# Shaping a minibinder for precorrin-2 dehydrogenase

Charged side chains pair readily across a protein interface, but they give up favourable contacts with water to do so. That was the problem posed by this site on precorrin-2 dehydrogenase from Paenibacillaceae, a largely helical surface with acids and bases interspersed among a few nonpolar groups. All structures and binding outcomes here came from computation, not measurement.

Target sequence: MRSYPMFANLQGKLCVVVGGGHVAERKTASLLDSGARIKLVSPRCTEQFERWASHRDIELIRRRFEPQDVAEAALVLAATDDPETNLQVYRSIGPNQWINVADRPDLCTFTVPAIVERGKLQIAIGTGGRCPGLAKKLKGTVERAIGPEYEEYVDFVGAWRQRMIHLKLPASLKKQLLERLLDDSLLELTRSGKREARNQAAGRLLEAHRSAAQKTDAEEG

Starting binder, 67 residues: MSLLDELYDRFRGYSPRKRREMYRLYRRVMREHFGDGDDDDYDRYDDREAYQRALDDFARELRRRLR

Backbone model:
């Protein structure tokens, strides 16, 4: 079955989690990291949920699920140990709401794929549910090729790109500068822990292109 | 009061950015202990001792970052 691949911006979106067990806990951590507003509905929950509620990371509603609990939710997780409650949650959402029902892939309108994360970098691997073992194997392959240093590297590239894209350079020189920012040499300096040399190299790239623009003044102009 | 409860009290009033850093650390530690969180494999999470070991690691990692 085909899926439409997307990265959703959940910042400020209401996400309702029904169920306070360990599965719900881990899924909630991912939603919190995405900036979602979380409402947990459960008569009982883990100590970690209690910590999140105490620090106002989530709103905790200590009772059983009621259909109106999901009325305004963008996303809903039905993750209780009671299949009948999970089904009740499923029956309570509207056609424009996204739901994941634990252990019921047939009822889910979204899934979370195998994912490699390096800070802001995310690489998602989906097989349409056909080959979960292959997705897991490919995740391992990607993790070996895209190591932990990529968290720092992505931040470095993003920060310098932001400075460079606003420069008043001829379009061809700006394009070349941005392409050079992605040279493997800068990645290697990150891998080697040579952060100062990396930053100096980026600065030299920027200055060399500014100097070239002065000599060719308005060539792209 | 657990070590983790004490550490969370220290973070009371911390910025949204710091809170997101705590969520990422929690996720990393739990992933190291239980693998990806993509599966709905409830049996994997029923081991109370394994869960507590993961939380103890999370507390130790969090304390390290408070220094």
């Amino acid at each position: 079955m085909r899926s439409y691949p997307m990265f959703a911006n959940l910042q400020g979106k209401l996400c309702v989690v029904v169920g306070g067990g360990h599965v719900a806990e881990r899924k909630t951590a991912s939603l919190l990291d995405s900036g979602a507003r979380i409402k947990l509905v459960s008569p009982r929950c883990t100590e970690q949920f209690e910590r999140w509620a105490s620090h106002r990371d989530i709103e905790l509603i200590r009772r059983r699920f009621e259909p109106q609990d999901v009325a305004e939710a963008a996303l809903v997780l039905a993750a209780t140990d009671d299949p009948e409650t999970n089904l009740q949650v499923y029956r309570s959402i509207g056609p424009n709401q996204w739901i994941n029902v634990a252990d019921r892939p047939d009822l889910c309108t979204f899934t979370v794929p195998a994912i490699v994360e390096r800070g802001k970098l995310q690489i998602a691997i989906g097989t349409g549910g056909r080959c979960p073992g292959l997705a897991k194997k490919l995740k391992g392959t990607v993790e070996r090729a895209i190591g932990p240093e990529y968290e720092e590297y992505v931040d470095f590239v993003g920060a310098w790109r932001q400075r460079m894209i606003h420069l008043k350079l001829p379009a061809s020189l700006k394009k070349q500068l941005l392409e050079r920012l992605l040279d493997d040499s800068l990645l290697e300096l990150t891998r080697s822990g040579k952060r100062e040399a990396r930053n100096q190299a980026a600065g030299r790239l920027l200055e060399a292109h500014r100097s070239a623009a002065q000599k060719t003044d308005a060539e792209e102009g | 009061m657990s070590l983790l409860d004490e550490l969370y009290d220290r973070f009371r009033g911390y910025s949204p950015r710091k809170r997101r850093e705590m969520y990422r650390l929690y996720r990393r530690v739990m992933r190291e202990h239980f693998g990806d969180g993509d599966d709905d494999d409830y049996d994997r999470y029923d081991d109370r001792e394994a869960y507590q070991r993961a939380l103890d690691d999370f507390a130790r990692e969090l304390r390290r970052r408070l220094r």

The binder began with three helices. In the first, Leu4, Asp5 and Tyr8 met the target's Arg51. The second laid Tyr23, Arg24, Tyr26 and Arg27 along the target helix running from Glu25 to Asp33. An acidic loop then led to the third, which carried Tyr51.

## Arg31 to Asp and Tyr42 to Phe

Changing the binder's Arg31 to Asp and Tyr42 to Phe was predicted to destabilize the complex greatly. Arg31 had formed a salt bridge with the target's Glu117, while Tyr42 had rested against its Val23, Ala102 and Asp103. The new binder could not be placed reliably. An acid facing Glu117 was a plausible cause, though the lost tyrosine hydroxyl may also have mattered.

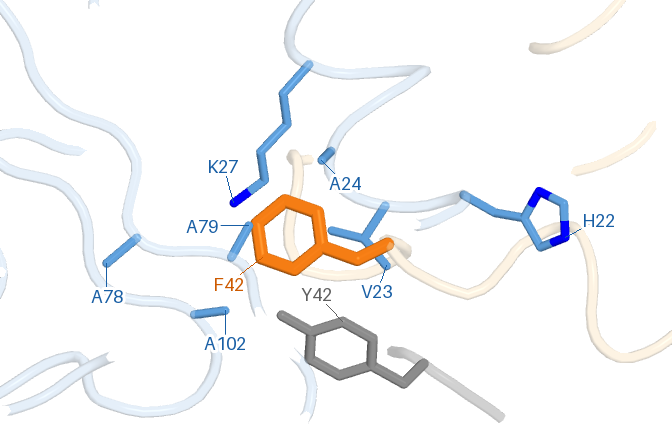
Tyr42 to Phe, overlaid on the earlier pose near the target's Val23 and Ala102, with the old side chain gray, the new one orange and target residues blue. In every panel, a dashed line is a polar contact in that particular model; the text goes by what most predictions agree on, which may be fewer bonds.

## Arg12 to Met and Tyr51 to Glu

A large predicted destabilization followed when Arg12 became Met and Tyr51 became Glu, and no dependable pose emerged. Arg12 had hydrogen-bonded to the target's Ser54 and leaned on His55. Tyr51 had covered the target's His22 and hydrogen-bonded to Glu25, so glutamate there probably exchanged a useful ring for charge repulsion.

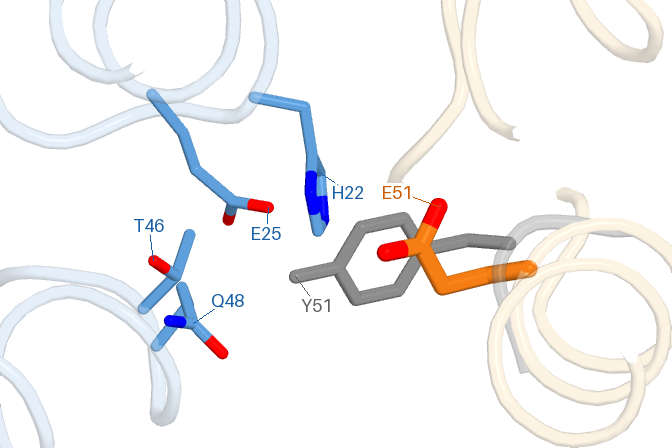
Tyr51 to Glu, with the target's His22, Glu25 and Gln48.

## Tyr26 to His and Asp36 to Thr

With Tyr26 changed to His and Asp36 to Thr, the complex was predicted to be far less stable, and its arrangement was uncertain. Tyr26 had lain against the target's Glu25, Ala29, Gln48 and Trp52, donating a hydrogen bond to Glu25. The smaller, more polar histidine may have filled that space poorly, and threonine could not reproduce Asp36's salt bridge to the target's Lys139.

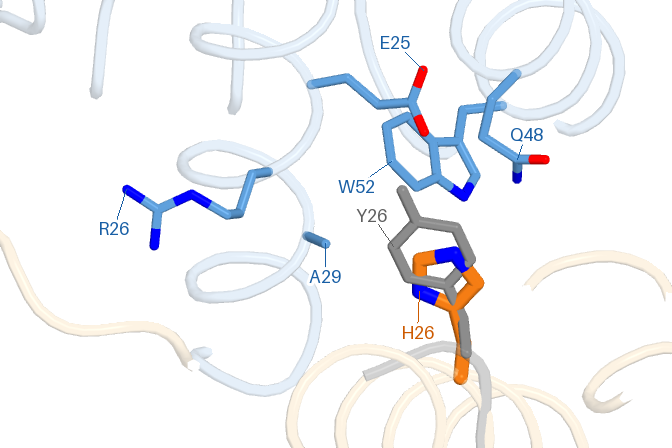
Tyr26 to His, among the target's Glu25, Ala29, Gln48 and Trp52.

## Arg12 to Gln and Asp38 to Glu

Replacing Arg12 with Gln and Asp38 with Glu was predicted to stabilize the complex. Gln12 gave up the hydrogen bonds to the target's Ser54 and only grazed His55. Asp38 had skimmed the target from Val112 to Ile115, whereas Glu38 settled against Val112, perhaps helped by its extra methylene. Neither change could be credited alone, and both were carried forward in the best design so far.

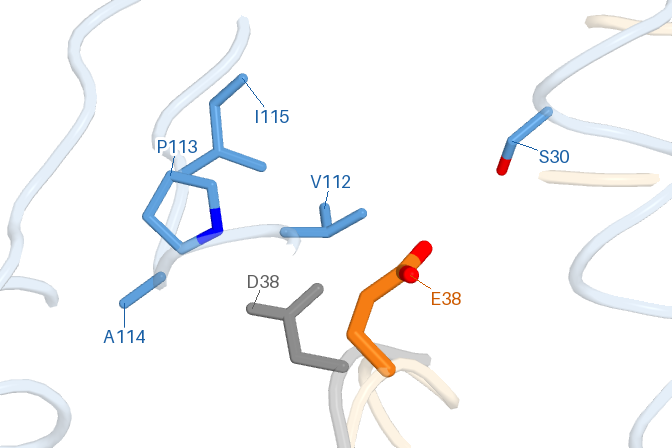
Asp38 to Glu, beside the target's Val112, Pro113, Ala114 and Ile115.

## Tyr23 to Arg and Glu38 to Tyr

Tyr23 to Arg, together with Glu38 to Tyr, was predicted to destabilize the complex severely. Tyr23 had packed against the target's Leu32, Asp33 and Asp57. Arg23 formed salt bridges with both acids, but the binder shifted, and its Arg19 and Arg24 lost their own bridges to them. Tyr38 left the target's Val112 and just brushed Ser30. The new ion pairs seemed merely to displace existing ones.

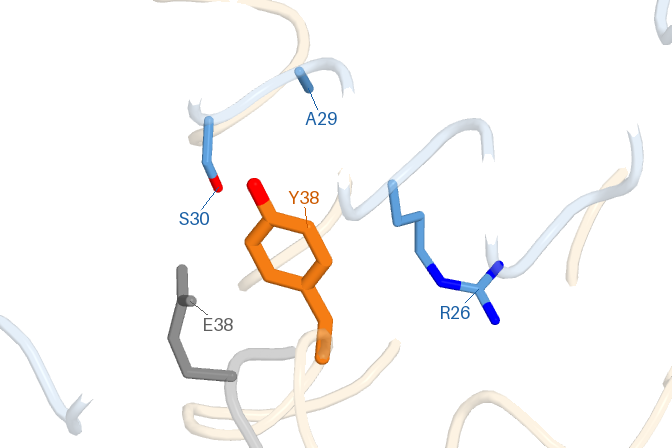
Glu38 to Tyr, with the old binder overlaid on the new pose, near the target's Arg26, Ala29 and Ser30.

## Tyr8 to Met and Asp40 to Lys

The design changing Tyr8 to Met and Asp40 to Lys was predicted to be much less stable in complex, with no trustworthy pose. Asp40 had sat close to the target's Asp103, so lysine might have relieved a repulsion. Tyr8, however, had hydrogen-bonded to the target's Gln48 and packed against Arg51 and His55. Losing that ring and hydroxyl may have outweighed any relief.

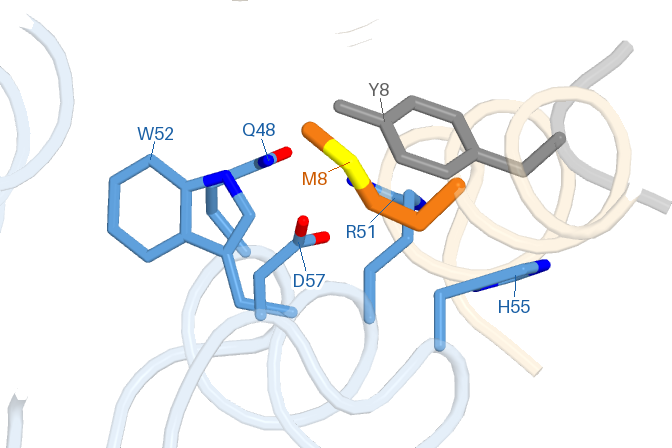
Tyr8 to Met, overlaid on the earlier pose near the target's Gln48, Arg51, Trp52 and His55.

## Arg17 to Glu and Arg67 to Gly

Changing Arg17 to Glu and the terminal Arg67 to Gly was predicted to stabilize the complex. Neither position held a lasting contact before or after, although the binder's Gln12 now packed against the target's His55. The lower positive charge may have helped, but the contacts offered little explanation. This became the best design so far.

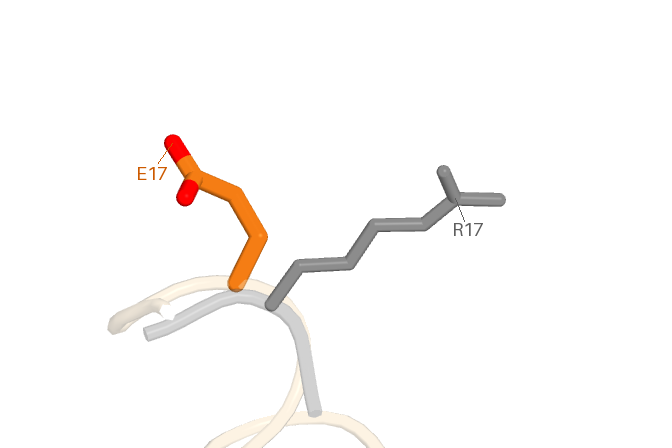
Arg17 to Glu, with no target residue close enough to draw.

## Glu21 to Ala and Arg53 to Glu

Predicted stability fell steeply when Glu21 became Ala and Arg53 became Glu. Both positions remained clear of the target. Elsewhere, the binder's Arg19 lost a hydrogen bond to the backbone of the target's His55, and its Tyr51 and Leu55 came away from Glu47. An indirect effect on the binder's helices was possible, but the cause was unclear.

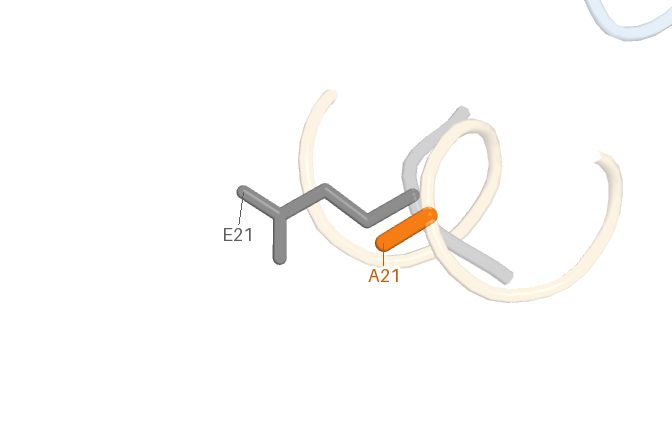
Glu21 to Ala, with no target residue within drawing range.

## Asp9 to Ser and Tyr51 to Ser

Serine in place of both Asp9 and Tyr51 was predicted to destabilize the complex strongly. Asp9's hydrogen bond to the target's His55 dwindled to a faint contact. Ser51 scarcely reached the target's His22, abandoning the tyrosine's contacts with Glu25 and Glu47. As with glutamate earlier, the result suggested that position 51 needed a large ring, though neither design changed it alone.

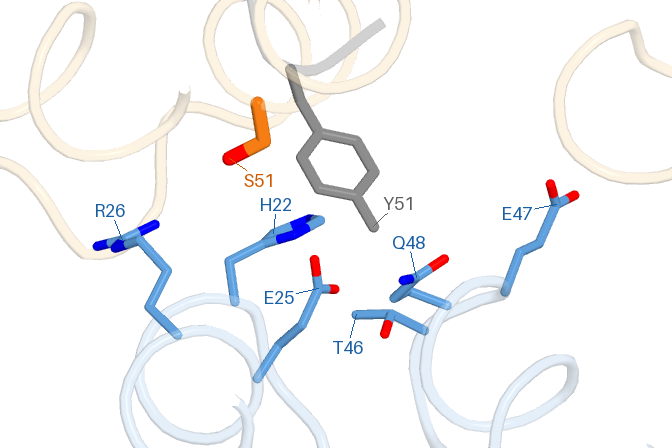
Tyr51 to Ser, facing the target's His22, Glu25 and Glu47.

## Glu38 to Asp and Asp46 to Gly

Returning Glu38 to Asp while changing Asp46 to Gly was predicted to destabilize the complex. Glu38 had only skirted the target's Val112 in the best design so far, whereas Asp38 formed a salt bridge with Lys27 and hydrogen bonds with Asn100 and the Val112 backbone. These gains did not explain the outcome. Position 46 made no persistent contact, but glycine may have loosened the loop.

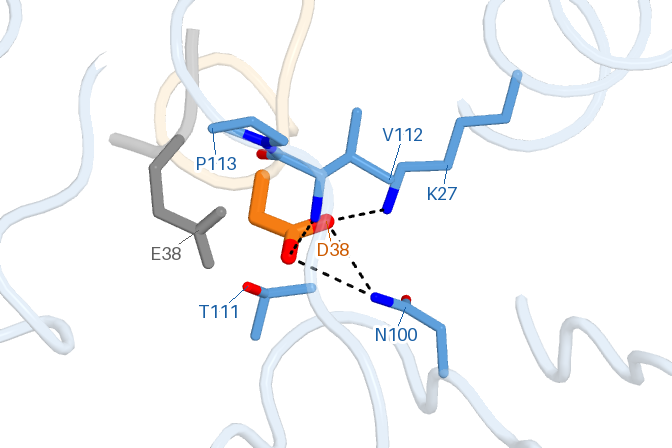
Glu38 to Asp, near the target's Lys27, Asn100 and Val112.

## Gln52 to Arg and Phe58 to Tyr

Gln52 to Arg, paired with Phe58 to Tyr, was predicted to stabilize the complex. Arg52, like the glutamine, lay at the fringe of the target's Glu47, where its charge may have been attractive. Tyr58 newly grazed the target's Gln48. The binder's Tyr8 gained packing against Trp52, while its Tyr51 and Leu55 lost theirs against Glu47. Both changes joined the best design so far.

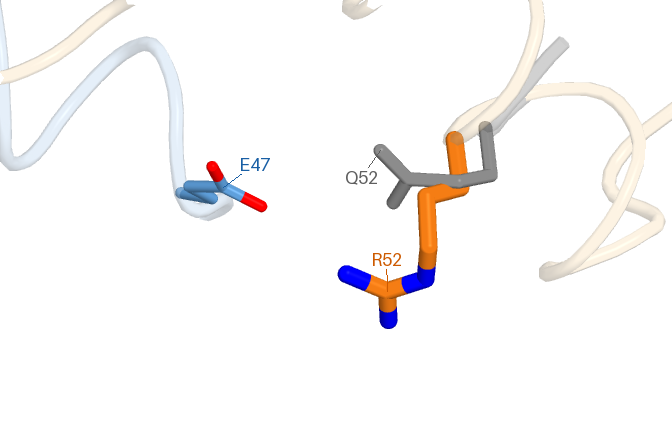
Gln52 to Arg, beside the target's Glu47.

## Tyr26 to Phe and Arg52 to Glu

The complex was predicted to be less stable with Tyr26 changed to Phe and Arg52 to Glu. Phe26 kept the ring's packing but could not hydrogen-bond to the target's Glu25. Glu52 lost touch with the target's Glu47, as might be expected of like charges. Either loss could have been responsible.

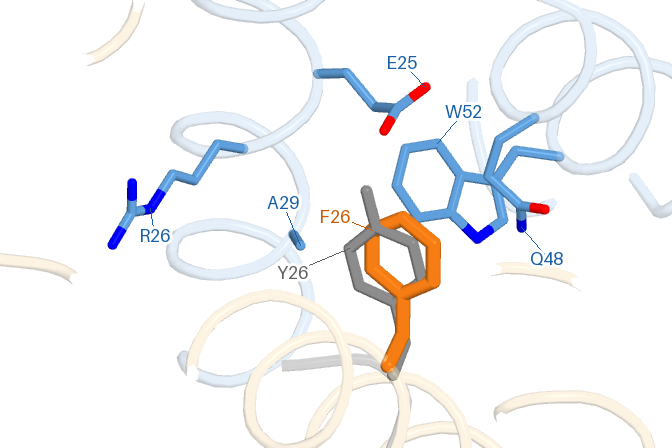
Tyr26 to Phe, among the target's Glu25, Ala29, Gln48 and Trp52.

## Gln12 to Arg and Arg63 to Leu

Changing Gln12 back to Arg and Arg63 to Leu was predicted to destabilize the complex. Arg12 traded packing on the target's His55 for hydrogen bonds to Ser54, and the binder's Asp9 lost its bond to His55. Position 63 stayed away from the target, leaving its contribution unknown.

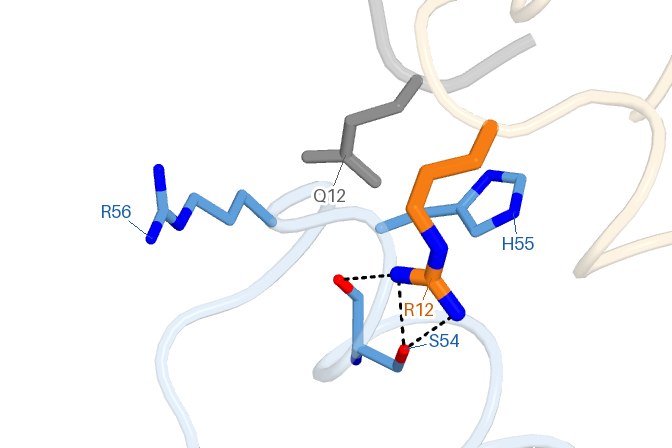
Gln12 to Arg, near the target's Ser54, His55 and Arg56.

## Gly13 to Asn and Gly37 to Asp

Gly13 to Asn with Gly37 to Asp left predicted stability essentially unchanged. Neither glycine had engaged the target, nor did Asn13. Asp37 packed against the target's Arg26 and hydrogen-bonded to Ser30, and the binder's Asp40 gained a salt bridge to Lys27. The cost of shedding water may have offset these contacts, and the changes were not kept.

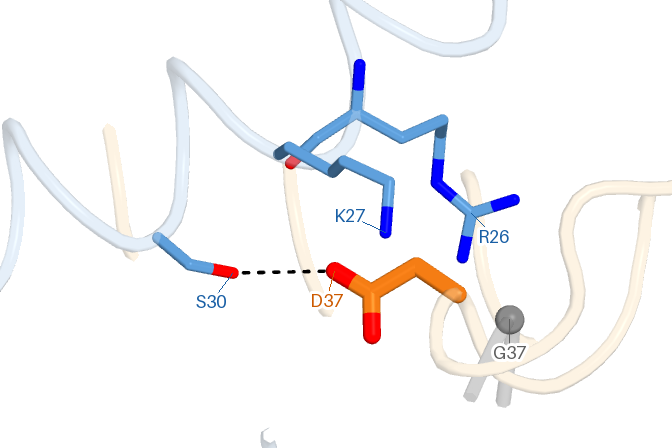
Gly37 to Asp, with the target's Arg26, Lys27 and Ser30.

## Gln12 to Arg and Gly37 to Asp

Combining Gln12 to Arg with Gly37 to Asp was predicted neither to stabilize nor to destabilize the complex appreciably. This time Arg12 kept the packing on the target's His55 and added a hydrogen bond, while Asp37 again met Arg26 and Ser30. Arginine therefore seemed tolerable at position 12, casting some suspicion on Leu63 earlier. The best design so far stood.

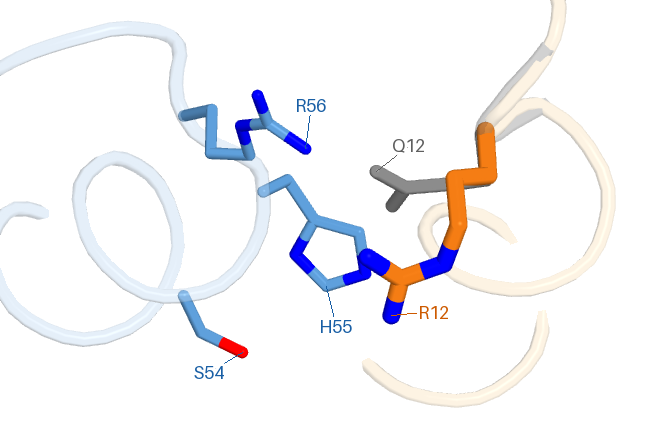
Gln12 to Arg, alongside the target's Ser54, His55 and Arg56.

## His33 to Arg and Gly37 to Asp

Changing the binder's His33 to Arg and Gly37 to Asp was predicted to destabilize the complex sharply. Asp37 now only brushed the target's Arg26, Lys27 and Ser30. Since it had been tolerated twice, Arg33 was the likelier cause, although position 33 had no stable contact in either form to show why.

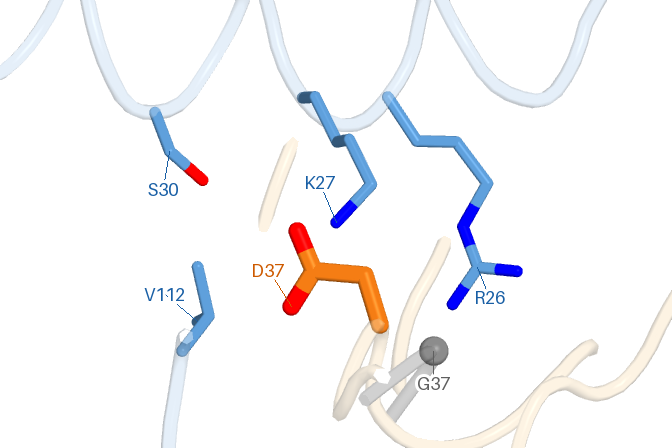
Gly37 to Asp, near the target's Arg26, Lys27, Ser30 and Val112.

## The resulting binder

The best design overall carried Gln12, Glu17, Glu38, Arg52, Tyr58 and Gly67. It was predicted to form a far more stable complex than the starting binder, with a confidently modelled interface.

Final sequence: MSLLDELYDRFQGYSPEKRREMYRLYRRVMREHFGDGEDDDYDRYDDREAYRRALDDYARELRRRLG

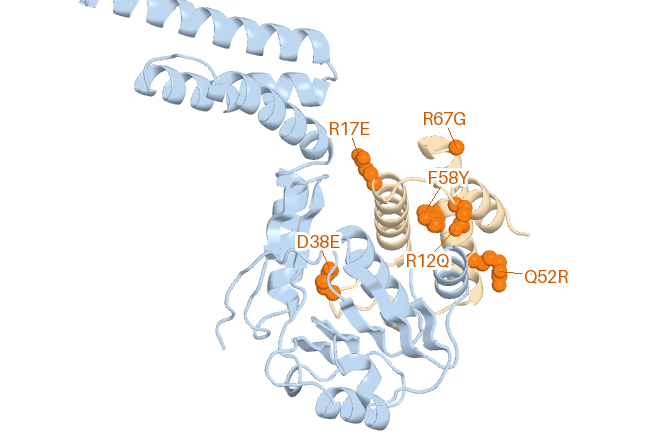
The whole final complex, with the target pale blue, the binder pale orange and side chains that differ from the start as orange spheres.

## What this target wants from a binder

The predictions favored tyrosines at binder positions 8, 23, 26 and 51, each combining ring packing with a hydrogen bond. Tyr8 served the target's Gln48, Arg51 and Trp52, Tyr23 its Leu32 and Asp57, and Tyr26 and Tyr51 its Glu25. Around them, binder arginines 19, 24, 27 and 31 paired with the target's Asp57, Asp33 and Glu117, while binder aspartates 5, 9 and 36 met its Arg51, His55 and Lys139. At the edges, the favored binder had Glu38 by the target's Val112 and Arg52 near its Glu47.

The predictions argued against replacing those tyrosines, pointing acids at the target's Glu25, Glu47 or Glu117, and crowding arginines onto acids that already had partners. Extra loop contacts did not reliably help, and positions away from the interface could not be assumed harmless. Because changes always came in pairs, each single-residue preference remained an inference.